# Reading a nanobody interface with a MafI family immunity protein

A glutamate on a loop of the target sits among several of the nanobody's side chains, making it a handy landmark for this site. The target is a MafI family immunity protein from Streptomycetaceae. All structures and binding outcomes here are computed predictions, with no experiment behind them.

Target: MTVDRGAVQASWNRTRNHLDAARAHLTGLANIDLSATLEFLEHNELELAFDCLVDLGHDLDLPLAFWQHLDRAAREMGLYSDALHTPHLTAADLCRRHLAAASEQERPPLTR

Starting nanobody: QLQLVESGGGLVQPGGSLRLSCEASGFISDDDHNGWYRQAPGKQRELVAFIKSEGKTYYADSVKGRFTISRDNAKNTVYLQMNSLRPEDTAIYYCATSVPSWFSPPPRKHYWGKGTPVTVSS

Co-folded model of the target and the binder:
């Protein structure tokens, strides 16, 4: 099978763009330290950047767009199939749970 | 196939120390990054310490000053020295190796050990 290096690089770029978009929701918030996330992005540790963003956002009331970007990054990286390495809830599973919850909260109200 | 085996976990009282070891059964390249992660019941996996191939280290804020990661390339072994242990450090600790990927998205692939439990209890 011939590897398309252009397609792989495009996937990496899309993943980074999604992680950057998610990170933007956290920029400027008090008591949020993005240093680990930025370091991981700089060194192509995109899975670790994803993990950090989930951890930081887990306890915050973030909009649907935050979780949609993380979901798309997880899909690009295949993280939903890689969650089997731990016996506990992974960051990818947590992301799906928050995405589902945020989607319910942002459904159009019946009075609109 | 790279296999990682952690050891050194156990039961310890608050204020105690443990040293975790992670031995790789395959070749560890100079391009590999290594990390220690932990997962408490009901919580997501979190990074504890990370060492890049060039030797630069990074620590989670919760462990800075108490934990030290090191790497012995001759022995294919990564260590985590844990001092001044607290009950909140209780978790299963996993060793991971991050390897460059040539053929998949993400640009790096992670290999994980099976974990070694650490319990800090008064």
């Amino acid at each position: 099978m011939t590897v398309d290096r252009g397609a792989v690089q495009a996937s990496w770029n899309r993943t980074r763009n999604h992680l950057d978009a998610a990170r933007a929701h956290l920029t400027g918030l008090a008591n949020i330290d993005l240093s680990a996330t930025l370091e991981f992005l700089e060194h192509n540790e995109l899975e670790l950047a994803f993990d950090c963003l989930v951890d930081l956002g887990h306890d915050l009331d973030l909009p649907l767009a935050f979780w949609q970007h993380l979901d798309r990054a997880a899909r690009e990286m295949g993280l939903y199939s890689d969650a089997l390495h731990t016996p506990h809830l992974t960051a990818a599973d947590l992301c799906r749970r928050h995405l589902a919850a945020a989607s319910e909260q942002e459904r159009p109200p019946l009075t609109r | 196939q790279l296999q990682l085996v952690e050891s050194g976990g156990g039961l310890v009282q608050p204020g105690g120390s443990l040293r975790l070891s992670c031995e790789a059964s395959g070749f560890i390249s100079d391009d590999d990054h290594n990390g220690w992660y932990r997962q408490a019941p009901g919580k997501q996996r979190e990074l504890v310490a990370f060492i890049k191939s060039e030797g630069k280290t990074y620590y989670a804020d919760s462990v800075k000053g108490r934990f030290t990661i090191s790497r012995d390339n001759a022995k294919n072994t990564v260590y985590l020295q844990m001092n001044s242990l607290r009950p909140e450090d209780t978790a299963i600790y996993y060793c991971a190796t991050s390897v460059p990927s040539w053929f998949s998205p993400p640009p790096r692939k992670h290999y994980w050990g099976k974990g070694t439990p650490v319990t800090v209890s008064s």

Numbering runs sequentially along each chain rather than by an antibody scheme, so the landmark is target Glu45. Each variant is built on the running best and compared with it.

## CDR3 around target Glu45 and Met77

The first replacement is S98Y, at a CDR3 serine that hydrogen-bonds to target Glu45. With S98Y, predicted binding weakens. No reliable pose emerges, so I can only suspect that the ring is too large for the space.

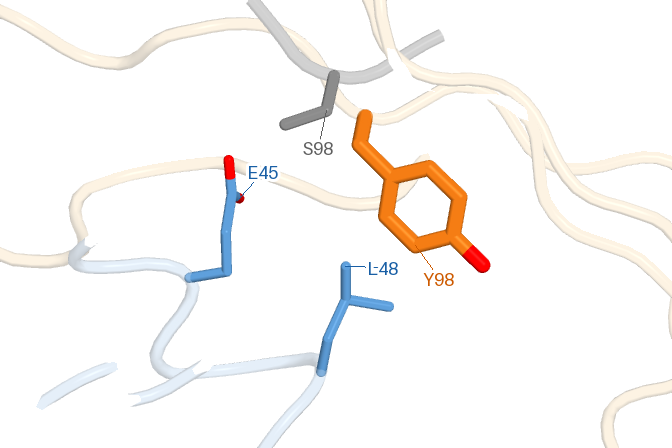
S98Y beside target Glu45 and Leu48, with the old side chain gray, the new one orange and target residues blue. Throughout, dashed lines are the polar contacts of just the one model drawn; some don't hold up in repeat predictions, and the text doesn't count them.

The binder is next changed by S104A/P106K/P107L. Ser104 grazes target Val8 and Trp12, Pro106 rests on target Met77, and Pro107 lies against target Trp12, Asn44 and Leu46. What follows for predicted binding is impairment. The pose is uncertain, and the three replacements cannot be judged separately.

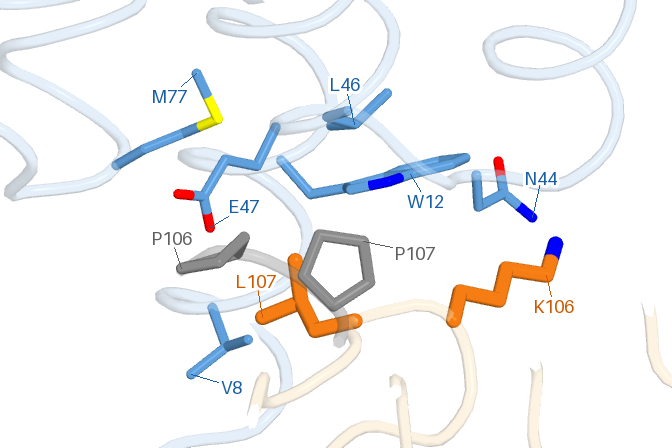
P107L and P106K with target Val8, Trp12, Asn44, Leu46, Glu47 and Met77.

S98D returns to the serine bonded to target Glu45. Under S98D, computed affinity goes down, again without a dependable pose. Aspartate probably repels the glutamate, and together with the tyrosine result this suggests a need for a small, neutral hydrogen-bond donor.

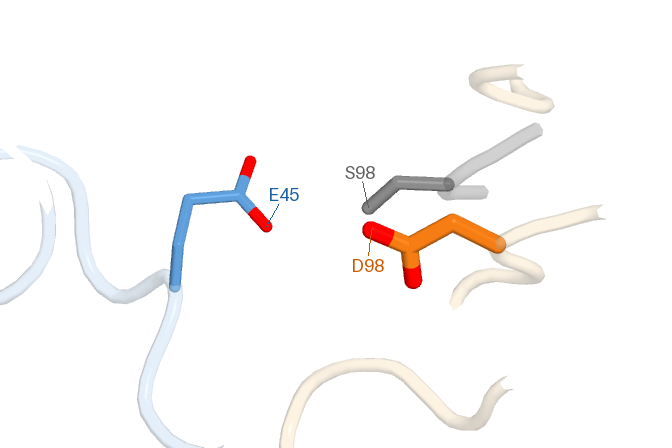
S98D next to target Glu45.

P106R replaces only the proline resting on target Met77. I'd call P106R a big winner for predicted binding, and it becomes the running best. Arg106 forms salt bridges with target Glu47 and Asp82, hydrogen-bonds to the target backbone at Met77 and Gly78, and lies along Met77 and Leu79. The likely gain comes from reaching an acidic pocket that proline cannot engage.

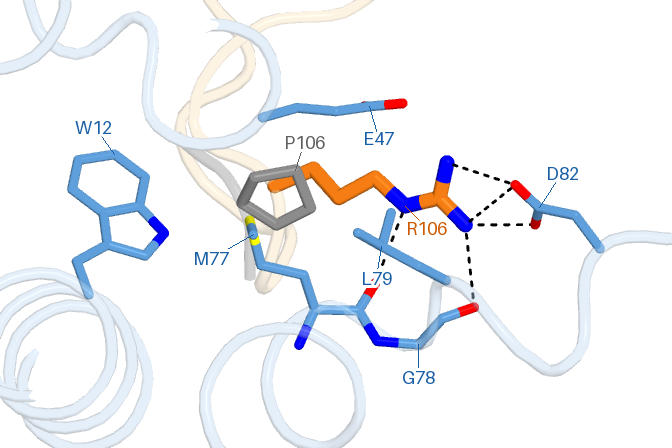
P106R among target Trp12, Glu47, Met77, Gly78, Leu79 and Asp82.

R106M puts methionine in place of that arginine bridging target Glu47 and Asp82. With R106M, the modelled complex seems more loosely bound. Met106 still touches target Glu47, Met77 and Leu79, but the salt bridges and hydrogen bonds disappear. Packing alone apparently cannot make up for them.

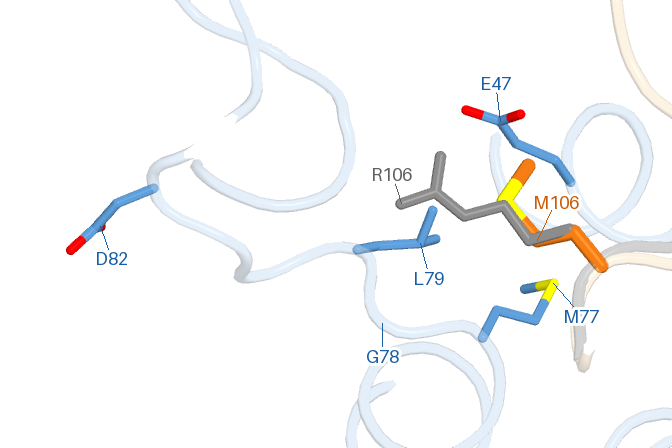
R106M with target Glu47, Met77, Gly78, Leu79 and Asp82.

R106Q offers a neutral amide where the arginine meets both acids and the target backbone. With R106Q, predicted binding weakens sharply. Gln106 keeps only its contact with target Met77, including a hydrogen bond to that backbone. It probably lacks both the reach and the charge for this pocket.

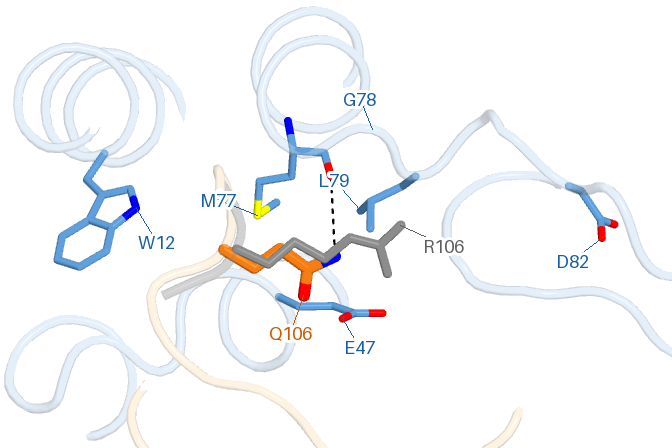
R106Q with target Glu47, Met77, Gly78, Leu79 and Asp82.

## CDR3 along target Trp12 and Asn44

The binder is changed by S104M, at a serine whose backbone hydrogen-bonds to target Trp12 in the running best. What follows is a large predicted impairment. Met104 keeps that bond, adds another to target Ser11 and touches target Ala7 and Val8. These contacts do not explain the loss.

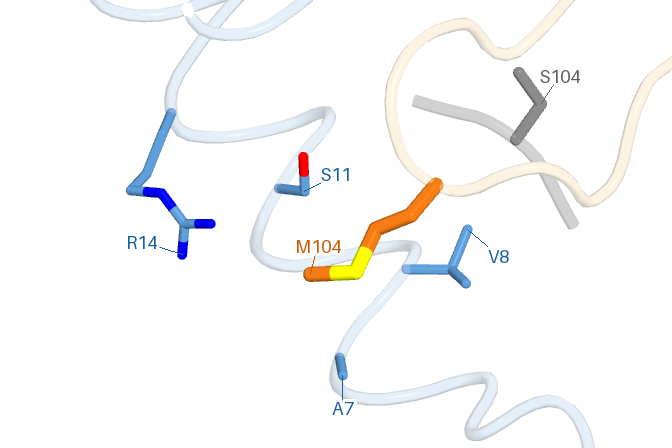
S104M near target Ala7, Val8, Ser11 and Arg14.

S104G/R106T/R108G alters the same serine, the pocket arginine, and Arg108, which lies against target Asn44 and forms a salt bridge with Glu45. Under this combination, expected affinity goes down steeply, and no trustworthy pose remains. Losing both positive charges against an acidic surface is a plausible cause, though no replacement is isolated.

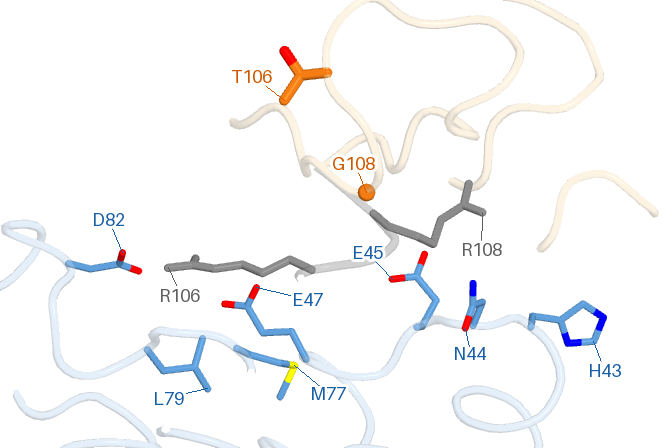
R106T and R108G laid onto the earlier design's pose, with target His43, Asn44, Glu45, Glu47, Met77, Leu79 and Asp82.

Y58V/P107A/R108K involves the CDR2 tyrosine bonded to target Glu39, the proline against target Trp12, Asn44 and Leu46, and the arginine paired with target Glu45. I'd call it a heavy loser for predicted binding. Val58 touches target Ala36 and Glu39 without the hydrogen bond, Ala107 reaches only target Trp12, and Lys108 preserves the salt bridge. Binder Phe50 also loses target Glu45 and Leu48, so the damage may be spread out.

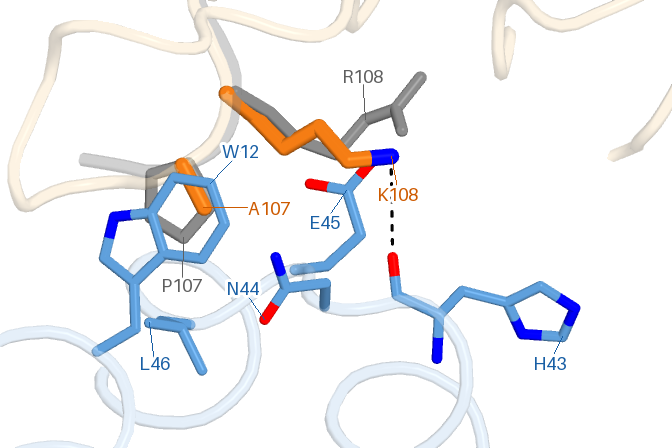
R108K and P107A with target Trp12, His43, Asn44, Glu45 and Leu46.

P107V changes just the proline against target Trp12, Asn44 and Leu46. With P107V, the complex seems far more loosely bound in the prediction. There is no reliable pose to inspect, but a beta-branched residue may suit this bend of the loop poorly.

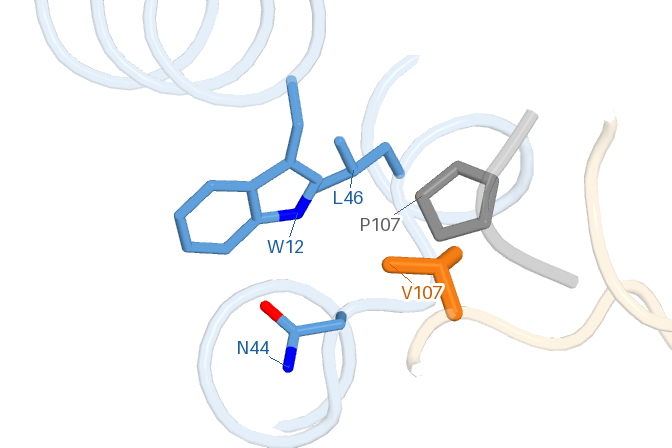
P107V beside target Trp12, Asn44 and Leu46.

S104I revisits the serine whose backbone bonds to target Trp12. With S104I, modelled binding weakens. Ile104 only brushes that tryptophan, and binder Arg106 loses its bond to target Gly78. Given the methionine result too, I suspect that bulk here disturbs how the loop sits.

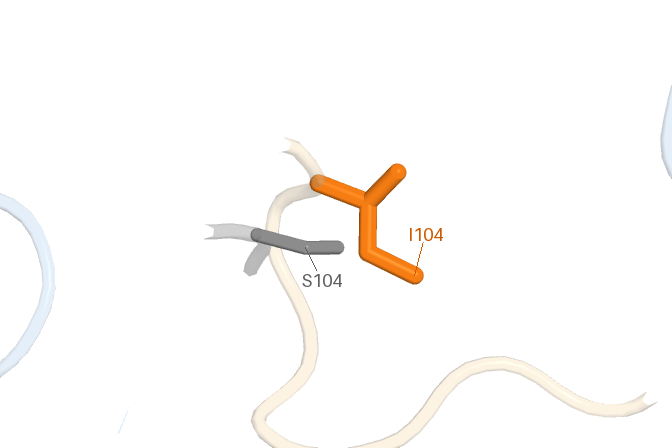
S104I, with no target residue close enough to be drawn.

The binder is changed by E54D/F103E/P107G. Glu54 in CDR2 skims target His43, Phe103 leans on target Val3 and Arg5, and Pro107 meets target Trp12, Asn44 and Leu46. What follows for predicted binding is enhancement, and all three replacements join Arg106 in the running best.

Asp54 now hydrogen-bonds to target His43, while binder Lys52 stops doing so. Glu103 and Gly107 make little contact, but binder Trp102 and Pro105 settle against target Val8 and Met77, respectively. A close approach of like charges, binder Asp61 and target Asp33, also disappears. The nanobody may be seated better overall, though no single replacement can take the credit.

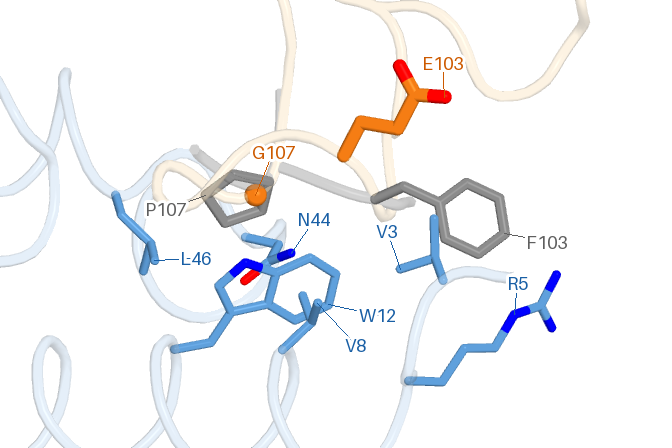
P107G and F103E with target Val3, Arg5, Val8, Trp12, Asn44 and Leu46.

## The acidic pocket and the target's N-terminal helix

R106K exchanges the arginine bridging target Glu47 and Asp82 for lysine. Under R106K, predicted affinity holds about steady, and the running best keeps arginine. Lys106 retains both salt bridges and the packing. It loses the bonds to target Met77 and Gly78 but gains a backbone-to-backbone bond with target Leu46. A positive charge on a long side chain looks like the main requirement.

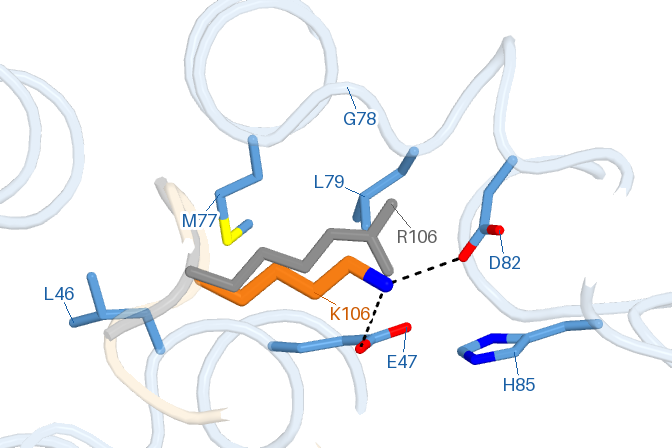
R106K among target Leu46, Glu47, Met77, Gly78, Leu79, Asp82 and His85.

W102Q replaces the CDR3 tryptophan lying across Arg5, Val8 and Trp12 of the target helix. I'd call W102Q a loser for computed binding. Gln102 offers only a hydrogen bond to target Arg5, which is probably a poor trade for a broad aromatic face on a partly hydrophobic surface.

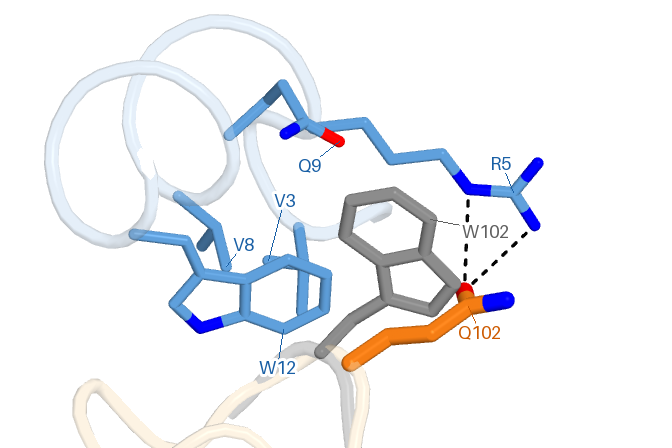
W102Q with target Val3, Arg5, Val8, Gln9 and Trp12.

## The target stretch from His43 to Leu48

R108N replaces the arginine that pairs with target Glu45 and now also bonds to the backbone of target His43. With R108N, the predicted complex seems more loosely bound. Asn108 hydrogen-bonds to target His43, Asn44 and Glu45, but the salt bridge is gone and binder His33 loses its hold on Glu45. Neutral hydrogen bonds appear not to substitute for the charge.

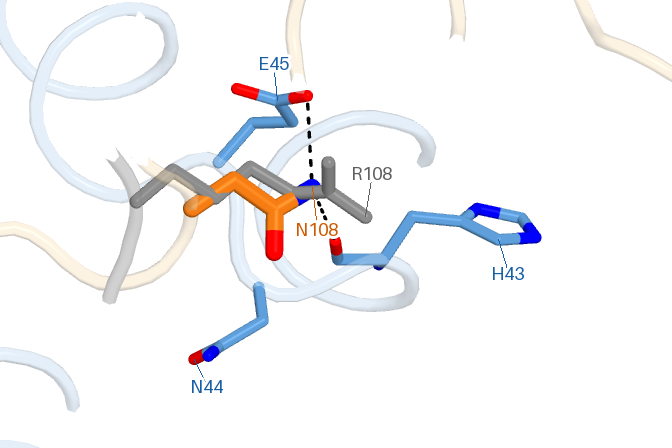
R108N beside target His43, Asn44 and Glu45.

R108Y puts an aromatic ring in place of the same partner of target Glu45. With R108Y, expected binding weakens. Tyr108 keeps the bond to target His43 and covers Asn44 and Glu45, while binder His33 and Phe50 stop packing against that glutamate. The missing salt bridge is again the likely cause.

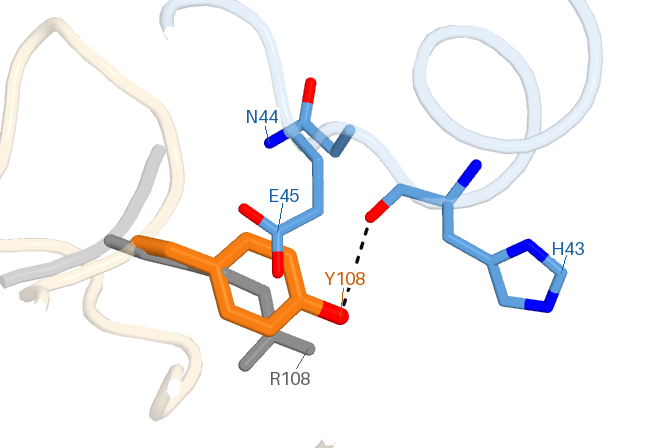
R108Y beside target His43, Asn44 and Glu45.

The binder is changed by R106S, at the arginine spanning target Glu47 and Asp82. What follows for modelled binding is severe impairment. Ser106 hydrogen-bonds to target Glu47 and touches Met77, but misses Leu79 and Asp82. This fits the apparent need for length and charge.

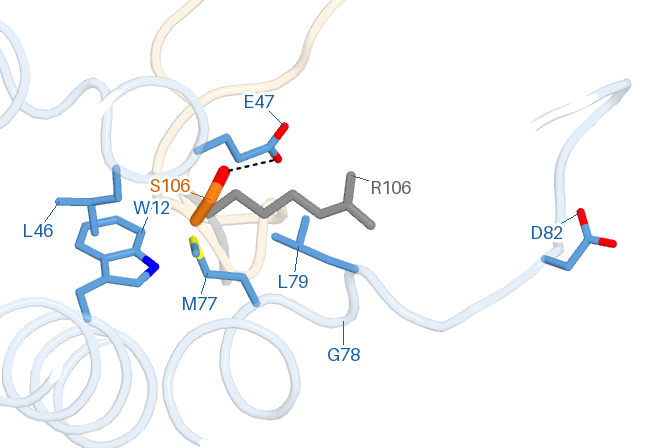
R106S with target Leu46, Glu47, Met77, Gly78, Leu79 and Asp82.

G107V adds a side chain where glycine only grazes target Trp12, Asn44 and Leu46. Under G107V, computed affinity goes down a long way. Val107 sits against all three, as proline did, so contacts alone do not account for the result. Valine fares badly in both backgrounds, perhaps because the loop needs a turn that proline or glycine makes more easily.

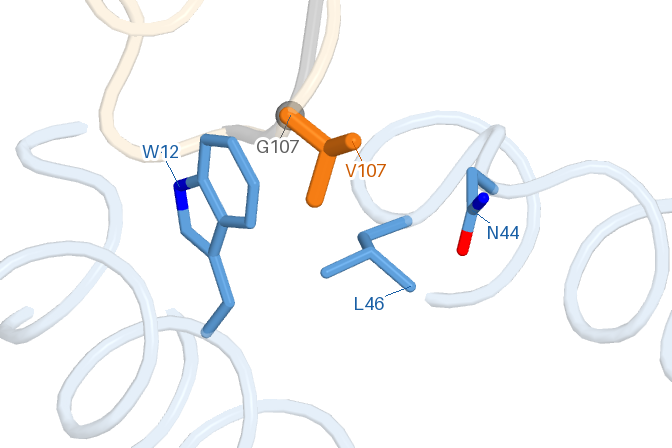
G107V against target Trp12, Asn44 and Leu46.

H110R replaces a CDR3 histidine that hydrogen-bonds to target Glu45. I'd call H110R a winner for predicted binding, and it is carried forward. Arg110 forms a salt bridge with target Glu47, and binder Leu47 gains contact with target Leu48. A dependable positive charge probably suits this acidic stretch better than a mostly neutral histidine.

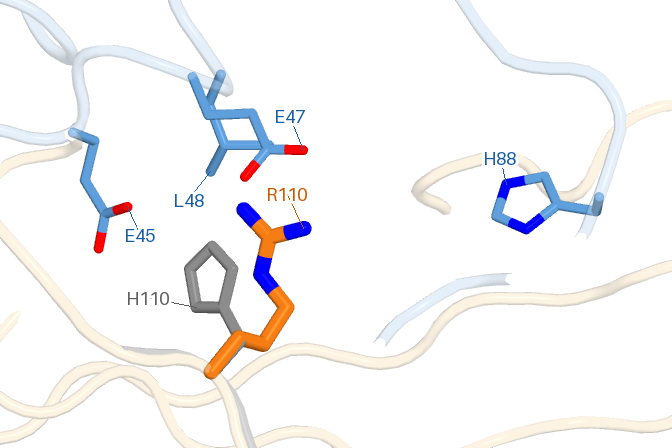
H110R with target Glu45, Glu47, Leu48 and His88.

## The whole interface

The best design overall carries E54D/F103E/P106R/P107G/H110R. It is predicted to bind far better than the start, and its interface is modelled with confidence.

Final nanobody: QLQLVESGGGLVQPGGSLRLSCEASGFISDDDHNGWYRQAPGKQRELVAFIKSDGKTYYADSVKGRFTISRDNAKNTVYLQMNSLRPEDTAIYYCATSVPSWESPRGRKRYWGKGTPVTVSS

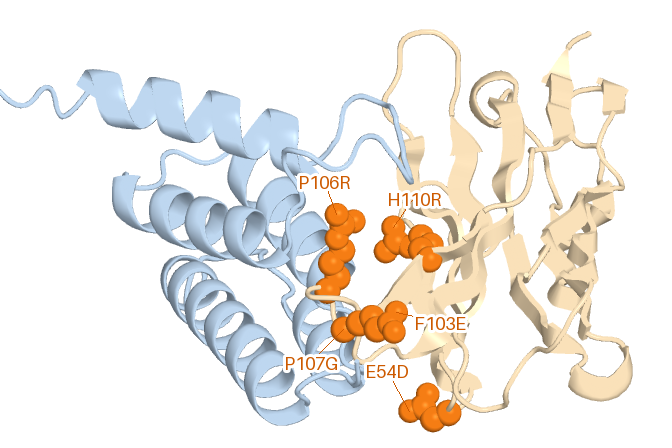
The final complex, with the target pale blue, the binder pale orange and side chains that differ from the start as orange spheres.

The predictions favor long, positive side chains facing the target's acids: arginine or lysine at binder position 106 for target Glu47 and Asp82, Arg108 for target Glu45, and Arg110 for target Glu47. They also favor a small hydroxyl at binder position 98 and tryptophan at 102 across the target helix. In CDR2, Phe50 and Tyr58 cover target Phe40, Lys52 pairs with target Glu39, and Asp54 bonds to target His43, although none of these is tested alone.

For the CDR3 bend, the models support serine at 104 and glycine or proline at 107. They argue against neutral residues at 106 or 108, a ring or an acid at 98, bulky hydrophobic residues at 104, and valine at 107, even where the replacement appears to add contacts.